Client: What is the target, and where does the binder sit?

Consultant: It is the transcriptional regulator BlaI from Arachnia propionica, possibly one domain of it. The site spans two helical stretches and neighbouring loops, with charged residues beside threonines and aliphatic side chains. Every structure and change in binding here comes from computation, not measurement.

Client: The target sequence is: MMARGELERQVMVLLWRAGEPLTVADVQGLLIRDRDLAYTTVMTVLDRLAKKGLARRERRGRAWCYEPTDPQSVVLAREMAGLLRDVPAEVRDEALRLLSESLSLPSPTP

The starting nanobody is: QVQLVESGGGLVQVGGSLRLSCVVSGSISSIYMFGWYRQAPGKRREMVADIDDDGDTDYAGSVKGRFTISRDNAKKTSYLQMNNVKPEDTGVYYCRLLSSSDYWGQGTQVTVSS

Here is the predicted structure of the unmutated complex.
Amino acid sequence: MMARGELERQVMVLLWRAGEPLTVADVQGLLIRDRDLAYTTVMTVLDRLAKKGLARRERRGRAWCYEPTDPQSVVLAREMAGLLRDVPAEVRDEALRLLSESLSLPSPTP
Amino acid sequence: QVQLVESGGGLVQVGGSLRLSCVVSGSISSIYMFGWYRQAPGKRREMVADIDDDGDTDYAGSVKGRFTISRDNAKKTSYLQMNNVKPEDTGVYYCRLLSSSDYWGQGTQVTVSS
Repeated sequence: MMARGELERQVMVLLWRAGEPLTVADVQGLLIRDRDLAYTTVMTVLDRLAKKGLARRERRGRAWCYEPTDPQSVVLAREMAGLLRDVPAEVRDEALRLLSESLSLPSPTP
Repeated sequence: QVQLVESGGGLVQVGGSLRLSCVVSGSISSIYMFGWYRQAPGKRREMVADIDDDGDTDYAGSVKGRFTISRDNAKKTSYLQMNNVKPEDTGVYYCRLLSSSDYWGQGTQVTVSS
């Protein structure tokens, strides 16, 4: 599952980039460059992400910390697989080849 | 500057339906979540339903299957469709808005009569 809302997506990017669990205050502070959000709004976003299974929370001392459930690569691969689920194999294979070319990567097949 | 105006409250018979509206006025850049809360006399305010900017919803167990929350982002409006209402649904219903700040409406009375 991938977050589809703009704010939720932004928060997930922050969680992935942190490399360590973040508190609500940590996330609020990172967002202030782009958005000045109330603490309760940030807390609600994080708790919603946890309900959706995209983040998990763990108590560290007196604070709840949040971190991604899965690495970003896993989430992206899952989403891409979903886009290709009902696509004919020849279309899927060509799409993957074209994607590899656009990113200057070796083709997954010759 | 930001105001939330609830409407659609009133008297409704047991088993009937009612639709509440919450319109946001004023200058606001984006809305993360609309929520509907209610408070019966002598009780604490409780969550009824909420809907985020993904369209994901959550409901209190007591209203699940009977109430439906929705939002219209173009109109900055949330709706609460209340079906098959029960006497325990009586109370003041408040709209809540989460964005840059946490905003509350003034409330609209819903009274379920037998």

Consultant: Numbering runs sequentially along each chain, with no antibody scheme. Edits always alter the binder, and each trial is compared with the parent sequence, the best design so far.

Client: Does p.Asp52Lys, in CDR2, favour or disfavour binding?

Consultant: It strongly disfavours predicted binding. Binder Asp52 forms salt bridges with target Arg48 and Lys52, despite lying near target Glu8. With lysine, no reliable pose emerges, probably because attraction to that basic pair becomes repulsion.

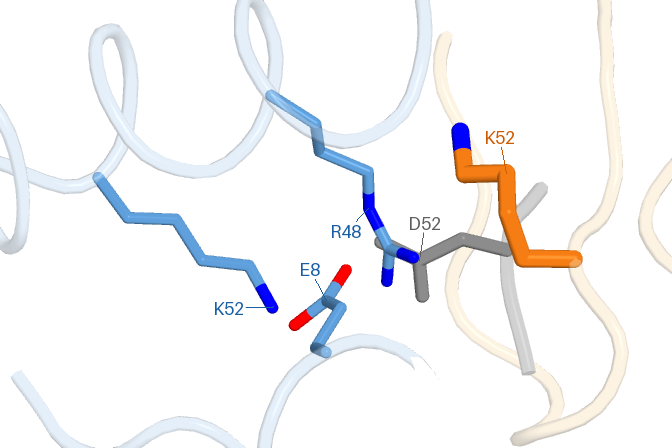
The p.Asp52Lys edit beside target Glu8, Arg48 and Lys52, with the old side chain gray, the new one orange and target residues blue. Here and below, any dashes link polar atoms that lie close in one sampled model; the description keeps to bonds found in a majority of the models.

Client: True or false: p.Tyr32Arg, in CDR1, would favour binding.

Consultant: False; predicted binding falls sharply. Binder Tyr32 rests against target Leu7, Glu8 and Val45 and hydrogen-bonds to Glu8. Arginine might pair with a glutamate, but it lacks the aromatic ring, and the variant finds no convincing placement.

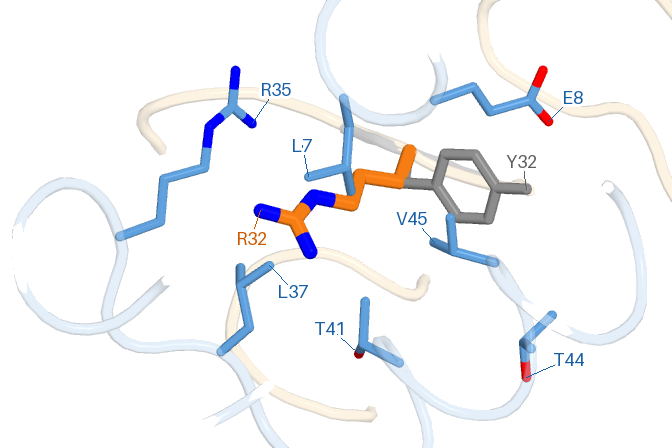
The p.Tyr32Arg variant overlaid on the earlier pose, near target Leu7, Glu8 and Val45.

Client: Would p.Thr57Pro, in CDR2, improve our hit?

Consultant: No, it is predicted to be a lateral change. Binder Thr57 only grazes target Arg48 and Lys51, and proline grazes Arg48. Extra contacts, including binder Tyr32 against target Thr41 and Thr44, bring no net benefit. The parent sequence stays.

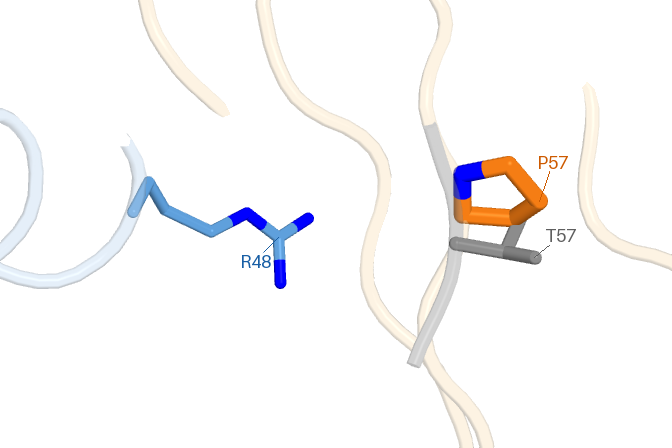
The p.Thr57Pro edit beside target Arg48.

Client: Gain, loss or no change from p.Asp52Arg with p.Asp53Gly?

Consultant: A large predicted loss. The binder gives up Asp52's salt bridges and Asp53's contact with target Gly5, and has no dependable pose. The edits cannot be separated, but a positive charge at binder position 52 again looks unwelcome.

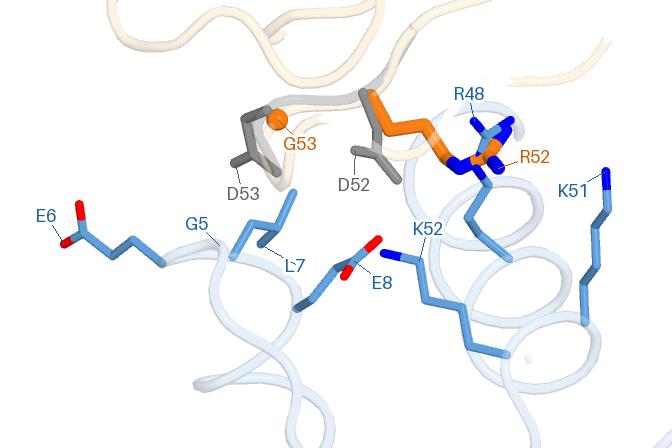
The p.Asp52Arg and p.Asp53Gly variant overlaid on the earlier pose, near target Gly5, Glu8, Arg48 and Lys52.

Client: Could p.Asp102Glu, in CDR3, boost affinity?

Consultant: Yes, the prediction is a boost, and this becomes the parent sequence. Binder Asp102 has no stable contact, while the longer glutamate just brushes target Thr40. So light a touch hardly explains the gain.

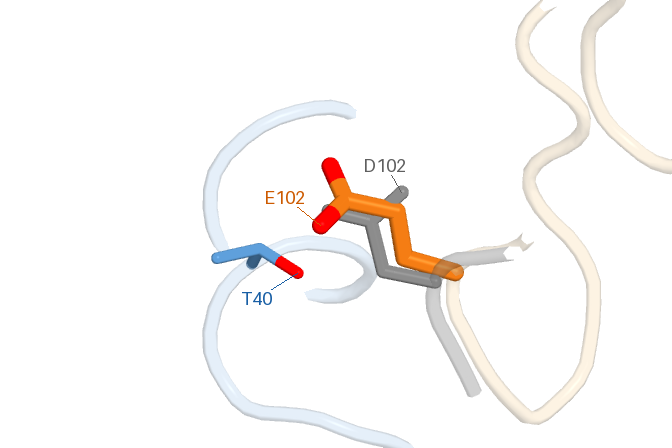
The p.Asp102Glu edit beside target Thr40.

Client: Is binding diminished by p.Arg96Leu with p.Ser101Pro, both in CDR3?

Consultant: Yes, greatly diminished in the model, with no trustworthy pose. Binder Arg96 only skims target Thr40 and Thr44, and binder Ser101 skims target Ala38 and Thr41. Losing a charge or constraining the backbone might disturb the loop, but neither edit can be singled out.

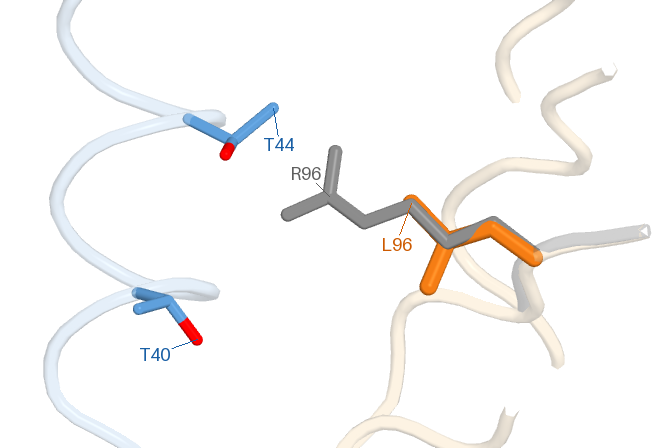
The p.Arg96Leu edit overlaid on the earlier pose, near target Thr40 and Thr44.

Client: Comment on p.Leu98Ile, in CDR3: favourable or unfavourable?

Consultant: Favourable for predicted binding, so it joins the parent sequence. The side chain's contact moves from target Thr44 to Thr41. Binder Arg96 gains a hydrogen bond to target Thr41, and binder Ser99 a backbone-mediated one to target Arg35. Binder Ser100 switches its backbone partner from target Ala38 to Asp36. Branching nearer the backbone may seat the loop better.

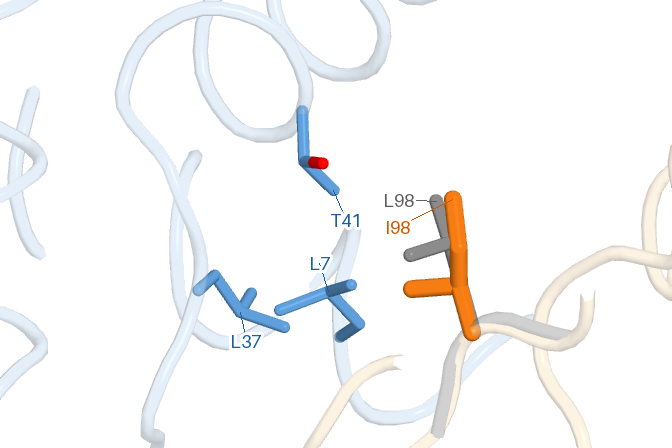
The p.Leu98Ile edit near target Leu7, Leu37 and Thr41, with the old binder overlaid on the new pose.

Client: True or false: p.Asp53Tyr with p.Ser101Thr would favour binding.

Consultant: False; the pair is predicted to weaken it. Both original residues touch the target only lightly. Binder Tyr53 now lies against target Arg4, Gly5 and Glu8, hydrogen-bonding to Glu8, and binder Thr101 bonds to target Asp36's backbone. However, binder Asp56 loses its packing and salt bridge with target Lys52, which may outweigh those additions. Neither edit is tested alone.

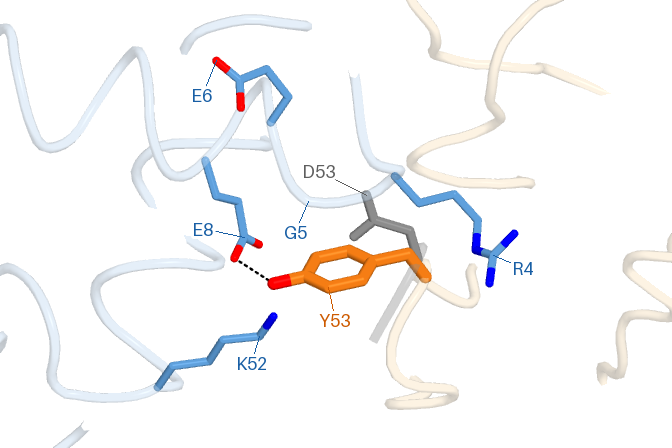
The p.Asp53Tyr edit near target Arg4, Gly5, Glu8 and Lys52.

Client: Would swapping in p.Ile98Phe improve our hit?

Consultant: No, a predicted setback. Phenylalanine reaches target Thr44 as well as Thr41, but the hydrogen bonds that binder Arg96, Ser99 and Ser100 gained with isoleucine disappear. The bulkier ring probably nudges the loop out of position.

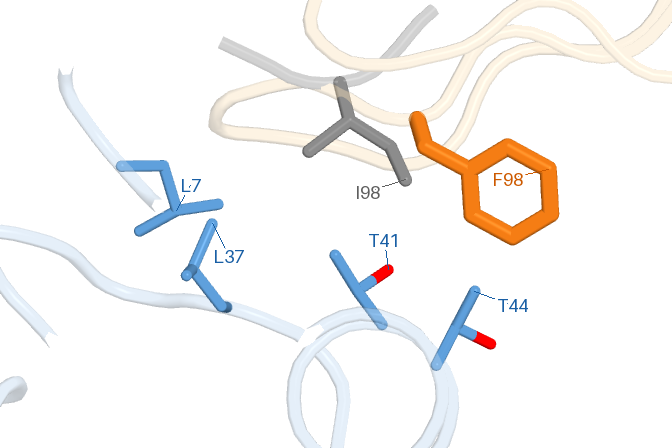
The p.Ile98Phe edit near target Leu7, Leu37, Thr41 and Thr44.

Client: Gain, loss or no change from p.Thr57Trp?

Consultant: Essentially no predicted change, so we keep threonine. Its faint contacts give way to a hydrogen bond from the binder backbone to target Lys51. With proline also neutral, this side chain seems to matter little.

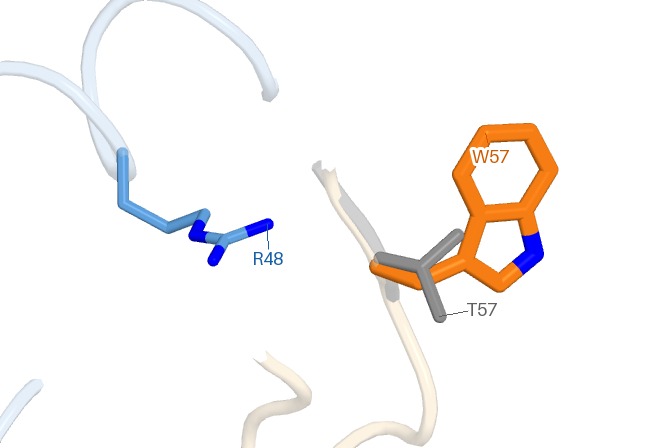
The p.Thr57Trp edit beside target Arg48.

Client: Could p.Glu102Leu strengthen binding?

Consultant: No, it is expected to reduce it. In the current parent sequence, Glu102 lies against target Thr41 and hydrogen-bonds to it and to target Ala38's backbone. Leucine cannot make those bonds and scarcely reaches Thr41, whose bond with binder Arg96 also goes. Since aspartate fares worse too, both reach and polarity seem useful.

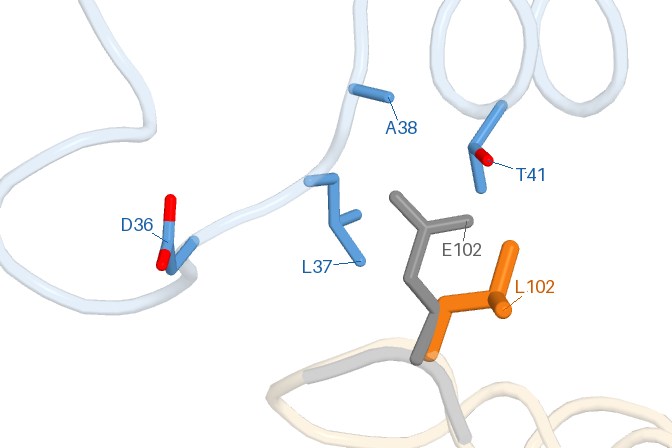
The p.Glu102Leu edit near target Ala38 and Thr41.

Client: Is binding diminished in the p.Ser30Trp variant, in CDR1?

Consultant: No, predicted binding is enhanced, and this is the new parent sequence. Serine's hydrogen bond to target Glu6 is exchanged for tryptophan packing against target Leu7, and the pose shifts. Binder Ile98 adds target Thr44, while the backbones of binder Ser99 and Ser100 bond to target Thr41 and Ala38, respectively. Binder Tyr32 leaves target Leu7, and the bonds from binder Arg96 to target Thr41 and binder Ser99 to target Arg35 are lost. Covering a hydrophobic patch plausibly repays those costs.

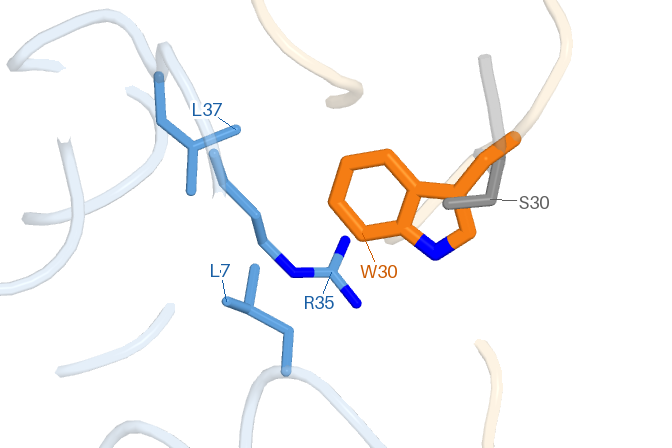
The p.Ser30Trp edit near target Leu7, Arg35 and Leu37, with the old binder overlaid on the new pose.

Client: Does p.Ser100Trp, in CDR3, favour or disfavour binding?

Consultant: It heavily disfavours modelled binding. Tryptophan keeps serine's backbone hydrogen bonds to target Ala38 and Thr41 and adds packing against target Arg35 and Leu37. These contacts do not explain the drop.

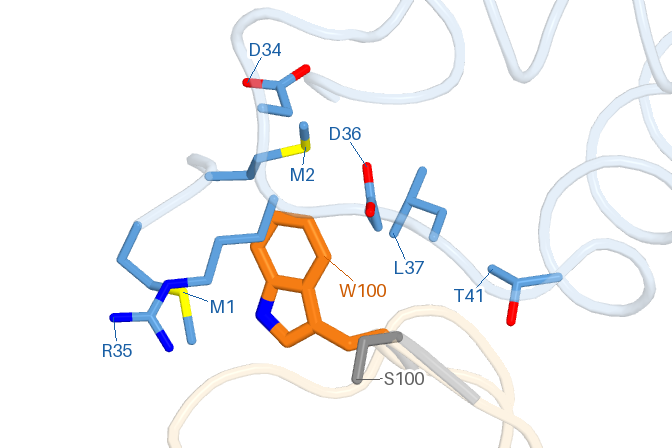
The p.Ser100Trp edit near target Arg35, Leu37 and Thr41.

Client: True or false: p.Tyr32Ser would favour binding.

Consultant: False; a large loss is predicted. Tyrosine's hydrogen bond to target Glu8 and packing against Glu8 and Val45 shrink to a glancing contact with target Leu7. The pose shifts, binder Trp30 moves from target Leu7 to Arg4, and CDR3 loses backbone bonds to target Ala38 and Thr41. A hydroxyl without the ring's reach and surface appears insufficient.

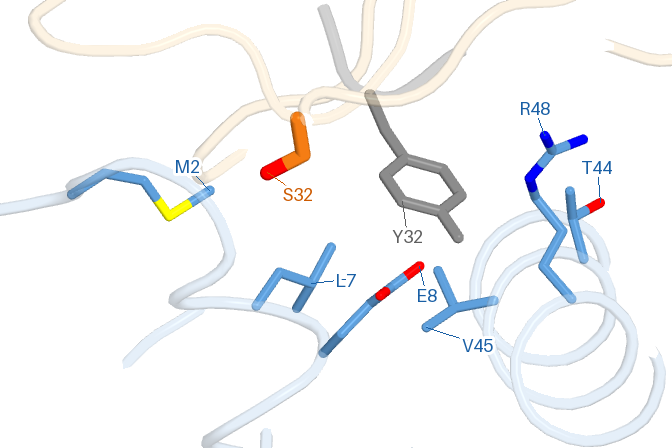
The p.Tyr32Ser edit near target Leu7, Glu8, Val45 and Arg48.

Client: Would p.Asp56Asn, in CDR2, improve our hit?

Consultant: No, the predictions make it a sideways move, and aspartate stays. Asparagine loses the salt bridge with target Lys52 but still lies against it and keeps the backbone bond to target Arg48. This charge seems dispensable, so the lost bridge alone probably does not explain the earlier result for p.Asp53Tyr with p.Ser101Thr.

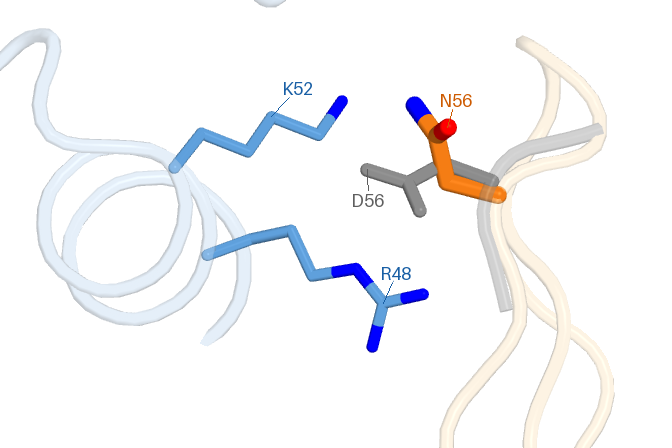
The p.Asp56Asn edit beside target Arg48 and Lys52.

Client: Gain, loss or no change from p.Tyr32Glu?

Consultant: A large computed loss, leaving no credible pose. Glutamate removes the ring that covers target Val45 and would put a negative charge near target Glu8, tyrosine's hydrogen-bond partner. Basic, small and acidic replacements all fare badly, which points to the ring's importance.

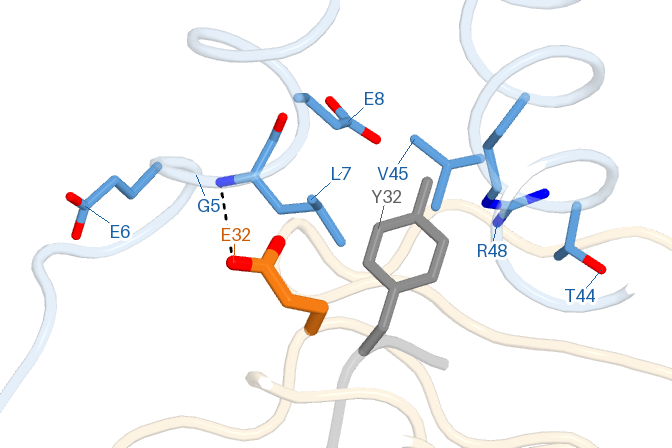
The p.Tyr32Glu edit near target Glu8, Val45 and Arg48.

Client: Could p.Asp50Asn, in CDR2, boost affinity?

Consultant: No, predicted affinity drops. Binder Asp50 forms a salt bridge with target Arg48, whereas asparagine holds no lasting contact. Binder Tyr32 gains contact with that arginine without making up the difference. The two side chains are similar in size, so charge appears to count here, unlike at binder position 56.

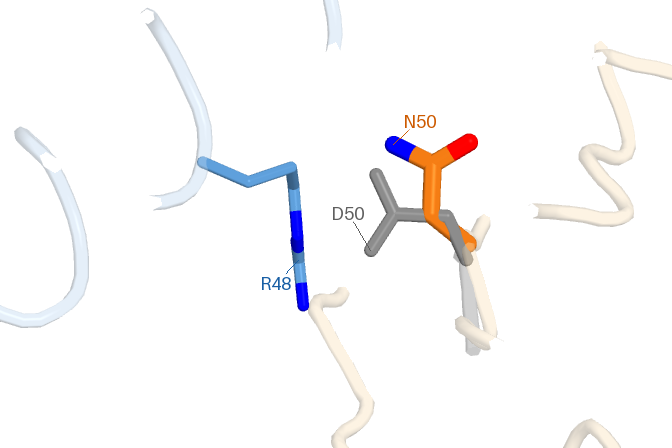
The p.Asp50Asn edit beside target Arg48.

Client: Is binding diminished by p.Asp54Glu, in CDR2, with p.Ser100Gln?

Consultant: No, it is predicted to improve, and both edits enter the parent sequence. Binder Asp54 merely sits near the like-charged target Glu8. Glutamate remains near it, but forms a salt bridge with target Lys52, contacts target Gly5 and bonds through its backbone to target Arg4. Binder Gln100 keeps serine's backbone bonds, adding a hydrogen bond to target Asp36's backbone and packing against target Leu37. Binder Tyr32 gains target Arg48, while binder Glu102 leaves target Thr40. Extra reach may help at both positions, but the credit cannot be divided.

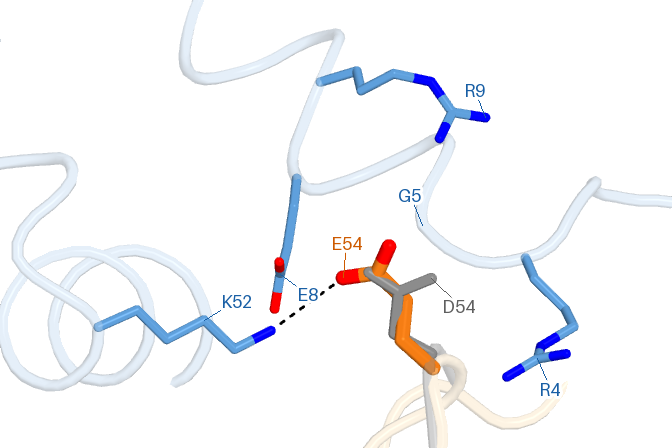
The p.Asp54Glu edit near target Arg4, Gly5, Glu8 and Lys52.

Client: Comment on whether p.Trp30Tyr favours binding.

Consultant: It markedly disfavours predicted binding. Binder Trp30 by now spans target Met2, Leu7 and Leu37, while tyrosine reaches only Met2. Binder Tyr32 also loses target Thr44 and Arg48, though binder Arg96 gains a bond to Thr44. This patch apparently needs tryptophan's broader double ring.

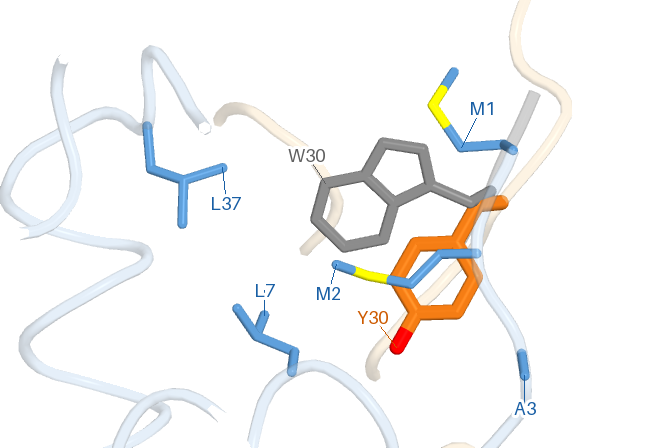
The p.Trp30Tyr edit near target Met2, Leu7 and Leu37.

Client: Which design is best overall?

Consultant: The one carrying p.Ser30Trp, p.Asp54Glu, p.Leu98Ile, p.Ser100Gln and p.Asp102Glu. It is predicted to bind far better than the start, with a confidently modelled interface.

Its sequence is: QVQLVESGGGLVQVGGSLRLSCVVSGSISWIYMFGWYRQAPGKRREMVADIDDEGDTDYAGSVKGRFTISRDNAKKTSYLQMNNVKPEDTGVYYCRLISQSEYWGQGTQVTVSS

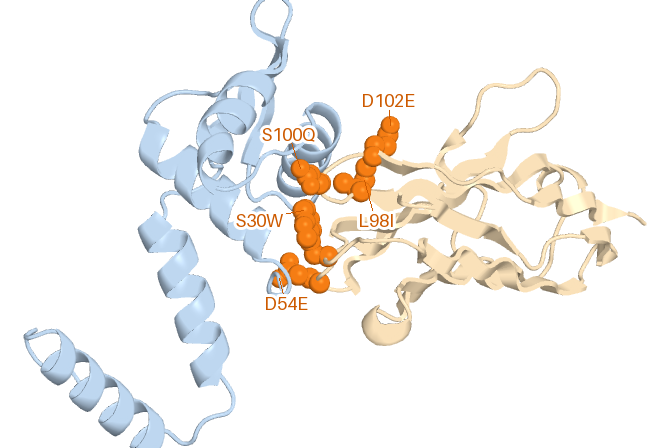
The final complex, with the target pale blue, the binder pale orange and side chains that differ from the start as orange spheres.

Client: So what does this target want from a binder?

Consultant: The predictions favour three features. In CDR1, they favour Trp30 over the target's hydrophobic Met2, Leu7 and Leu37, and Tyr32 bonding to target Glu8 while covering Thr44, Val45 and Arg48.

In CDR2, they favour acids facing target Arg48 and Lys52, especially binder Asp50 and Asp52. Binder Glu54 adds a bridge to target Lys52, and the untested Asp58 bridges to target Lys51. Binder position 57 is tolerant, and 56 can lose its charge.

In CDR3, they favour compact, branched Ile98 against target Thr41 and Thr44, with backbone hydrogen bonds from binder positions 99 and 100. Gln100 is supported only together with Glu54. Glutamate is preferred at binder position 102, although it is not a firm contact in the final model.

On the binder, the predictions advise against a positive charge at 52, neutralising 50, removing the ring at 32, shrinking 30, leucine at 102, and bulky aromatics at 98 or 100, even when they add contacts.